Design review: an antibody Fv against a Flavobacterium DUF4348 domain-containing protein

Target sequence: MKKYFLMFFVLIASLSSASYAQNTKTTVEDFNIFFDKFNSDSKFQVSRVIFPLKYQVNNEDFELTDYTMSKDKYKVLTLNRKSDEKYLKRTLSIKKHKATLQQRGLDNGIYVDYIFELKDNKWFLKTWIDQST

Starting Fv: VH: EVQLQESGPSLVKPSQTLSLTCSVTGDSTLFFISSWIRKFPGNKLEYMGYIKFWVVTYYHPSLKSRISITRDTSKNQHYLQLSSVTTEDTATYYCANDFIGYWGEGTLVTVSA VL: DIVLTQSPATLSVTPGDSVSLSCRASQSVSKYLHWYQQKSHESPRLLIKYATKRYSGIPSRFSGSGSGTDFTLSINSVETEDFGMYFCQQDRKSPFTFGGGTKLEIK

The two are predicted to dock like this:
Amino acid sequence: MKKYFLMFFVLIASLSSASYAQNTKTTVEDFNIFFDKFNSDSKFQVSRVIFPLKYQVNNEDFELTDYTMSKDKYKVLTLNRKSDEKYLKRTLSIKKHKATLQQRGLDNGIYVDYIFELKDNKWFLKTWIDQST
Amino acid sequence: EVQLQESGPSLVKPSQTLSLTCSVTGDSTLFFISSWIRKFPGNKLEYMGYIKFWVVTYYHPSLKSRISITRDTSKNQHYLQLSSVTTEDTATYYCANDFIGYWGEGTLVTVSA
Amino acid sequence: DIVLTQSPATLSVTPGDSVSLSCRASQSVSKYLHWYQQKSHESPRLLIKYATKRYSGIPSRFSGSGSGTDFTLSINSVETEDFGMYFCQQDRKSPFTFGGGTKLEIK
């Protein structure tokens, strides 16, 4: 009788500790799942951009100039369209807190880096750097 | 694949605004650098300006006070407006996109009283 | 302004000849020099980007060379469809400028 009650209390305590550890587990959003939804759902895309959006574009003298964009001027991106691969190559680099999508023209001047940031376990479009010529 | 066609008036009077449309057709929906170039009588070429995806523009310094390049991505079109034209603006006007390697067919605009 | 001087103004050749077209810049444009072709009754098309990079679909008989101020477009064994105007263009420094062109014509 007492032996089984003591084992029962130890088992409950162990289950409570495991349950606590599970409740503190951090879930990091997978970039590829995020990226697919980002490119297919315009409302979701806009929710994952911080406005005013800051970005850089080279000027006619190859000097990077800073710009900002309000939400009402934002144009929805599609950064995974396969038909575009006739004209450009995409290279995706995913790191712990940063992802970079490079777009490079095959026989043209497209040269853009899209930079994503992991913030509070969710991916956001942070900025881009457009050096297209 | 991707094709460009200029459209607009062939004759414009001095002091008026020249307005041209470039229509882009084909299988590309890429946002890209869209350009306007003109060829004067005597075969001299001038790069008038461009518009990048995010409506960032470049204009030739001599045109900066009277040129506007704009875009409507829902129509796959970009536009040239050149105000206060003179007979010196008589030229063949071309639109071009950076990634297709071809210009449009060109449209002759004559500025004459 | 950066002036691009193309020479010769006219080049008369027989099909099968190999030719070189010159473009000289008044100041360095690094590699930001591009070559275009315009055949009679056709739209201009890009041949060479960034001095040496042949554009997609351009025949291998076309090649570009040079850097800085002196650039060359070479056509190895000219074909009848190659006759027309050739011009260079720089986009290194505003204002972007074109050369005056070279006419390639049949002898």

The site on the DUF4348 protein spanned strands, loops and helices. Heavy CDR-H2 lay across a largely hydrophobic surface that included target Y55, V57, Y67, M69, L77 and W128, while CDR-H1 met target R81, D84, K86 and Y87. CDR-H3 and CDR-L2 shared the target stretch from D107 to I110 and the C-terminus, and CDR-L1 and CDR-L3 reached the target loop carrying E60 and F62.

Nothing was tested at the bench, so all structures and effects on binding are model predictions. Binder residues are marked heavy or light and numbered sequentially along each chain, not by an antibody scheme. Each mutation was made in the running best, initially the starting Fv.

1. Heavy W54L shrank a CDR-H2 tryptophan that lay against target Y55, M69, Y74, K75, L77 and W128. Predicted binding was essentially unchanged, and the mutation was not kept. Leucine reached only target K75, but heavy F53 picked up target W128, and heavy V55 met target Y55 and Y67. These neighbours may have made up for the missing ring, although heavy V56 lost its contacts.

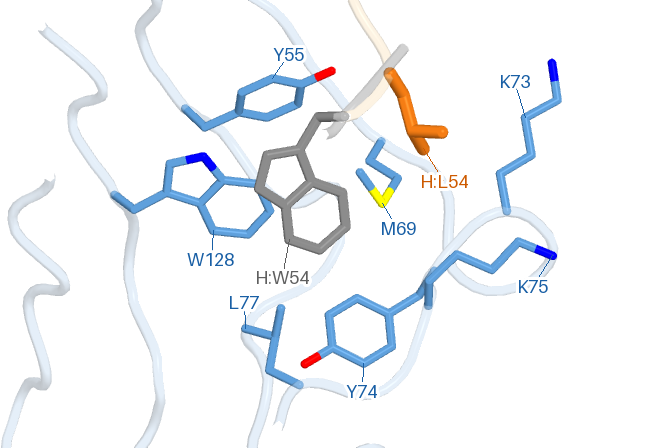
Heavy W54L among target Y55, M69, Y74, K75, L77 and W128, with the old side chain in gray, the new one in orange and target residues in blue. Dashes in these pictures mark polar contacts in a single prediction; the discussion ignores those that don't recur across predictions.

2. Heavy V56L lengthened a CDR-H2 side chain that rested on target V57 and Y67. It was predicted to weaken binding and was dropped. Leucine kept the same partners, but heavy K52 lost a hydrogen bond to target N58 and heavy F53 left target L77. The extra bulk probably displaced the loop without finding new surface.

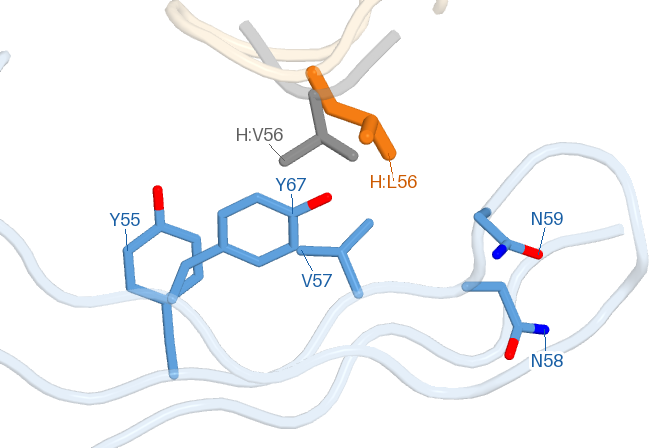
Heavy V56L beside target V57, N58 and Y67.

3. Light S94I put a branched hydrocarbon in place of a CDR-L3 serine that touched target E60. Expected affinity fell, so serine stayed. Isoleucine still met that glutamate, while heavy W54 lost target Y55 and Y74. A larger, nonpolar group may be a poor neighbour for this acidic loop.

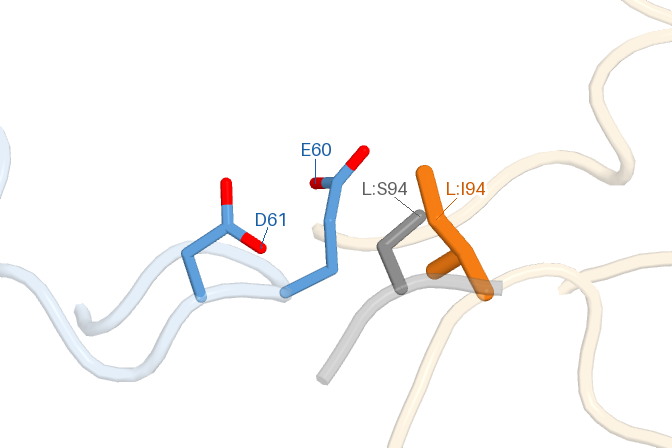
Light S94I next to target E60 and D61.

4. Light Y50F removed the CDR-L2 hydroxyl that hydrogen-bonded to target T133. The model predicted about the same binding, and the running best stood. Phenylalanine only grazed the threonine. The lost bond apparently contributed little, perhaps because water can satisfy the same groups.

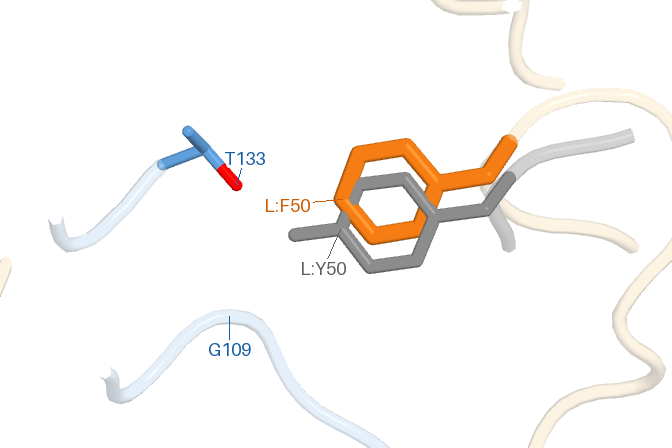
Light Y50F with target G109 and T133.

5. Heavy K52S shortened a CDR-H2 lysine that ran along target V57 and hydrogen-bonded to the side chain of target N58 and the backbones of target N58 and S132. The mutation was predicted to weaken binding greatly and was discarded. The complex could no longer be modelled with confidence, so no new contacts could be assigned. Serine was probably too short to bridge these separate target segments.

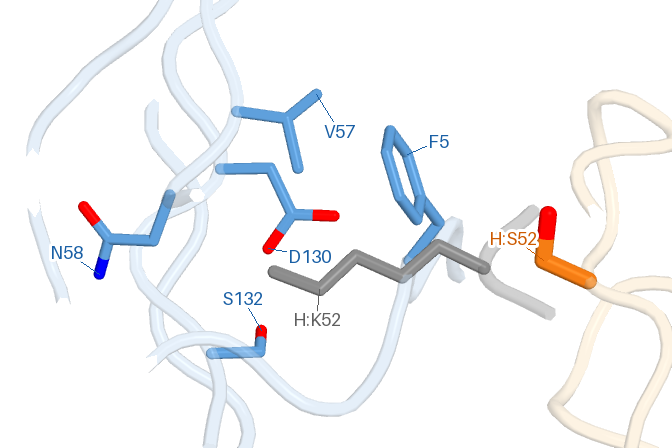
Heavy K52S with target V57, N58, D130 and S132.

6. Heavy K52I gave the same position a hydrophobic side chain, replacing the lysine that linked target V57, N58 and S132. This was expected to reduce affinity sharply, and lysine was retained. Again the binding geometry was too uncertain to interpret. Since neither a small polar residue nor a nonpolar one could substitute, the position seems to need lysine's reach, its charged tip or both.

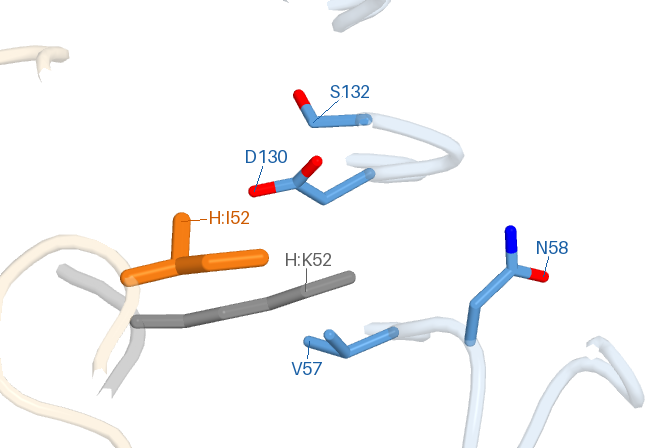
Heavy K52I with target V57, N58, D130 and S132.

7. Heavy Y58R introduced a positive charge where a CDR-H2 tyrosine leaned on target E60. Predicted affinity hardly moved, and the mutation was not carried forward. Arginine hydrogen-bonded to target Y67 and formed no salt bridge with the glutamate, while heavy F53 traded target L77 for W128 and D130. The gains and losses plausibly cancelled.

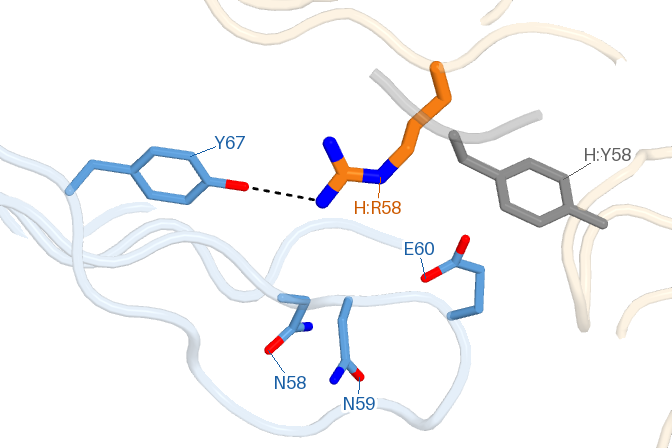
Heavy Y58R near target N59, E60 and Y67.

8. Light S94P placed proline at the CDR-L3 serine adjoining target E60. Weaker binding was predicted, so the running best was unchanged. Proline preserved that contact, but among several shifts elsewhere heavy K52 lost a hydrogen bond to target N58. Both proline and isoleucine remove a hydroxyl and restrict the backbone, which suggests that a small, polar, adaptable residue suits this spot.

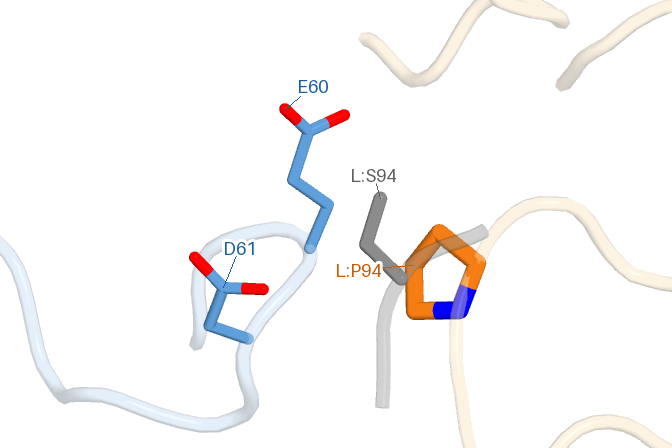
Light S94P next to target E60 and D61.

9. Heavy W54Q substituted a polar amide for the tryptophan spanning target Y55, M69, Y74, K75, L77 and W128. Expected affinity remained level, and tryptophan stayed. Like leucine, glutamine touched only target K75, and heavy F53 again gained target W128. Heavy S28 also found a hydrogen bond to target D84. The tolerance of such different replacements implied that the ring mattered less than its broad footprint suggested.

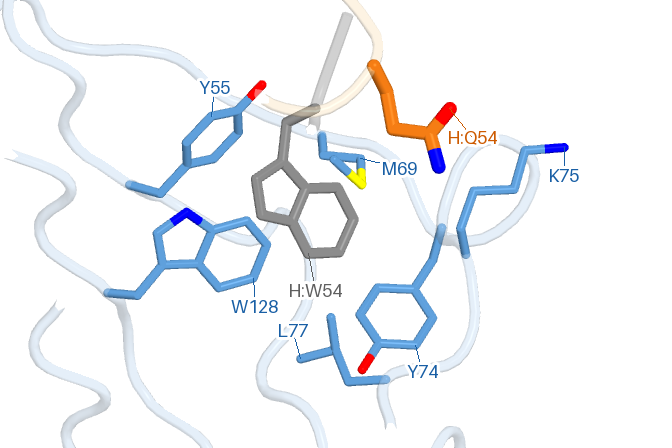
Heavy W54Q among target Y55, M69, Y74, K75, L77 and W128.

10. Heavy Y50I replaced a CDR-H2 tyrosine that only brushed target N59 and E60. It was expected to reduce affinity and was set aside. Isoleucine made no lasting target contact, heavy W54 lost target Y55 and Y74, and heavy V56 lost target V57. The tyrosine may have supported the shape of CDR-H2 despite its slight direct role.

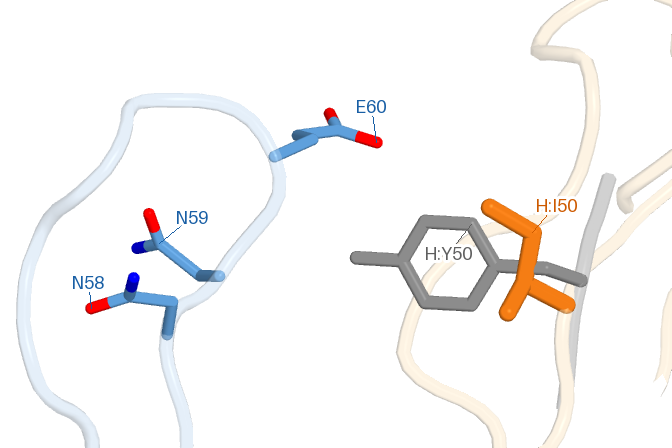
Heavy Y50I near target N58, N59 and E60.

11. Heavy D98T exchanged a CDR-H3 aspartate, hydrogen-bonded to the backbone of target G109, for neutral threonine. The mutation was predicted to strengthen binding, and this design became the running best. Threonine itself had no stable target contact. In CDR-H1, however, heavy D27 gained a salt bridge to target R81 and a backbone hydrogen bond to target S83, while heavy I33 and W54 gave up some contact. Removing the charge may have let the Fv settle differently, though the local contacts do not explain the gain.

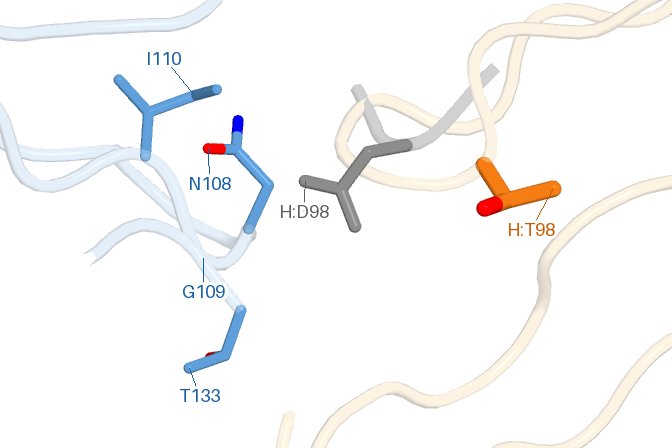
Heavy D98T with target N108, G109, I110 and T133.

12. Light Y55F, made with heavy D98T in place, took the hydroxyl from a CDR-L2 tyrosine lying against target D107. Binding was predicted to stay much the same, and the mutation was not adopted. Phenylalanine held the same contact, suggesting that the ring sufficed there. Elsewhere, heavy T29 left target T78 and heavy Y102 lost a hydrogen bond to target Y87, with no evident net cost.

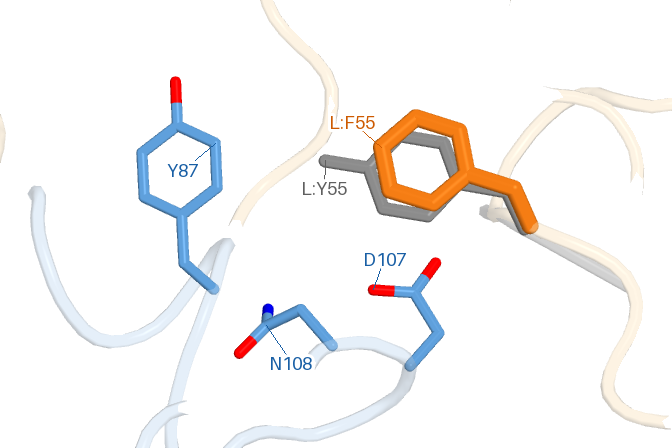
Light Y55F near target Y87, D107 and N108.

13. Heavy Y58F removed the hydroxyl from the CDR-H2 tyrosine resting on target E60. It was expected to enhance affinity greatly and joined heavy D98T in the running best. Phenylalanine contacted target V57 and N59 as well as E60. Heavy Y50 also settled against that glutamate, and heavy W54 regained target Y74 and hydrogen-bonded to the backbone of target K73. A plain aromatic ring could probably sit closer without burying a polar tip, an advantage that neither tyrosine nor arginine offered.

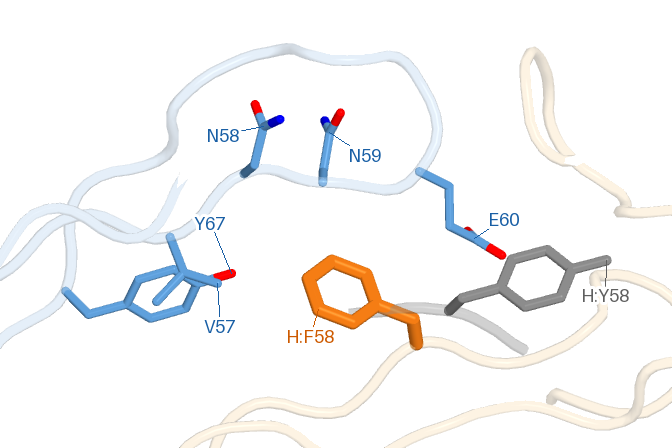
Heavy Y58F beside target V57, N59 and E60.

14. Light F96R put arginine in place of a CDR-L3 phenylalanine that touched target E60. No clear change in affinity was predicted, and phenylalanine was kept. Arginine did form a salt bridge with the glutamate, and heavy L30 gained contact with target I110. The cost of stripping water from the charges and losing the ring may have offset the new pairing.

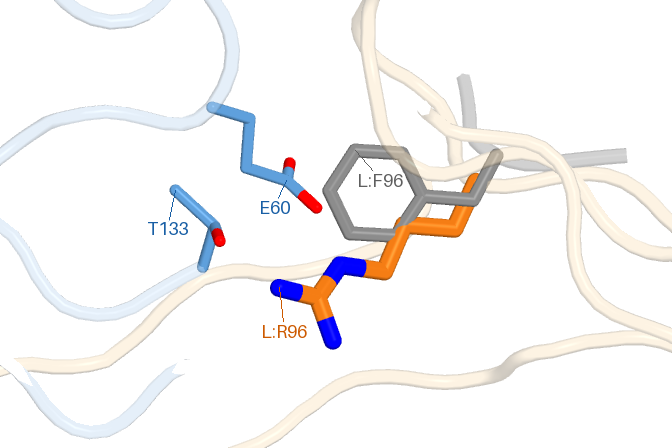
Light F96R with target E60 and T133.

The best design overall carried heavy D98T and heavy Y58F. It was predicted to bind far more strongly than the starting Fv, and its interface was modelled with confidence.

Final Fv: VH: EVQLQESGPSLVKPSQTLSLTCSVTGDSTLFFISSWIRKFPGNKLEYMGYIKFWVVTFYHPSLKSRISITRDTSKNQHYLQLSSVTTEDTATYYCANTFIGYWGEGTLVTVSA VL: DIVLTQSPATLSVTPGDSVSLSCRASQSVSKYLHWYQQKSHESPRLLIKYATKRYSGIPSRFSGSGSGTDFTLSINSVETEDFGMYFCQQDRKSPFTFGGGTKLEIK

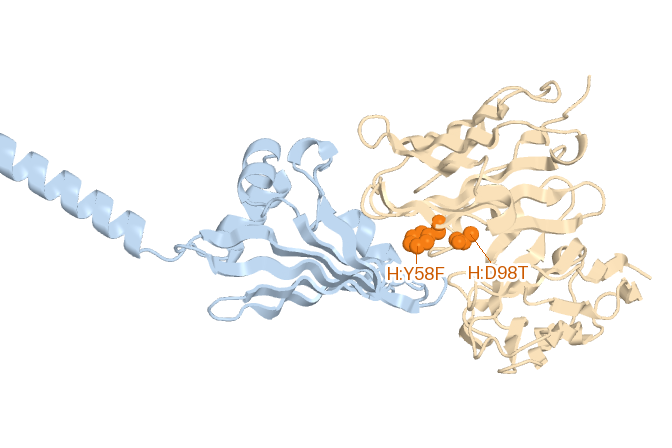
The whole final complex, with the target in pale blue, the binder in pale orange and the side chains from heavy D98T and Y58F as orange spheres.

For this target, the predictions favored an interface built around CDR-H2. Its clearest requirement was lysine at heavy 52, which in the final model lay along target V57, formed a salt bridge with target D130 and hydrogen-bonded to the backbone of target S132. Around it, they favored a nonpolar ring at heavy 58 against target V57, N59 and E60, compact valine at heavy 56 and tyrosine at heavy 50. Neutral threonine was preferred to aspartate at heavy 98. Light 94 was best left as serine, which in the final model hydrogen-bonded to target E60 and, through its backbone, to target D61.

Heavy 54 tolerated smaller side chains, and light 50 and 55 could each spare a hydroxyl. Arginine near target E60, at heavy 58 or light 96, brought no predicted benefit. The changes the predictions argued against were a short or nonpolar replacement for heavy K52, added bulk at heavy 56, loss of the ring at heavy 50, and a hydrophobic or rigid residue at light 94 beside the target's acidic loop.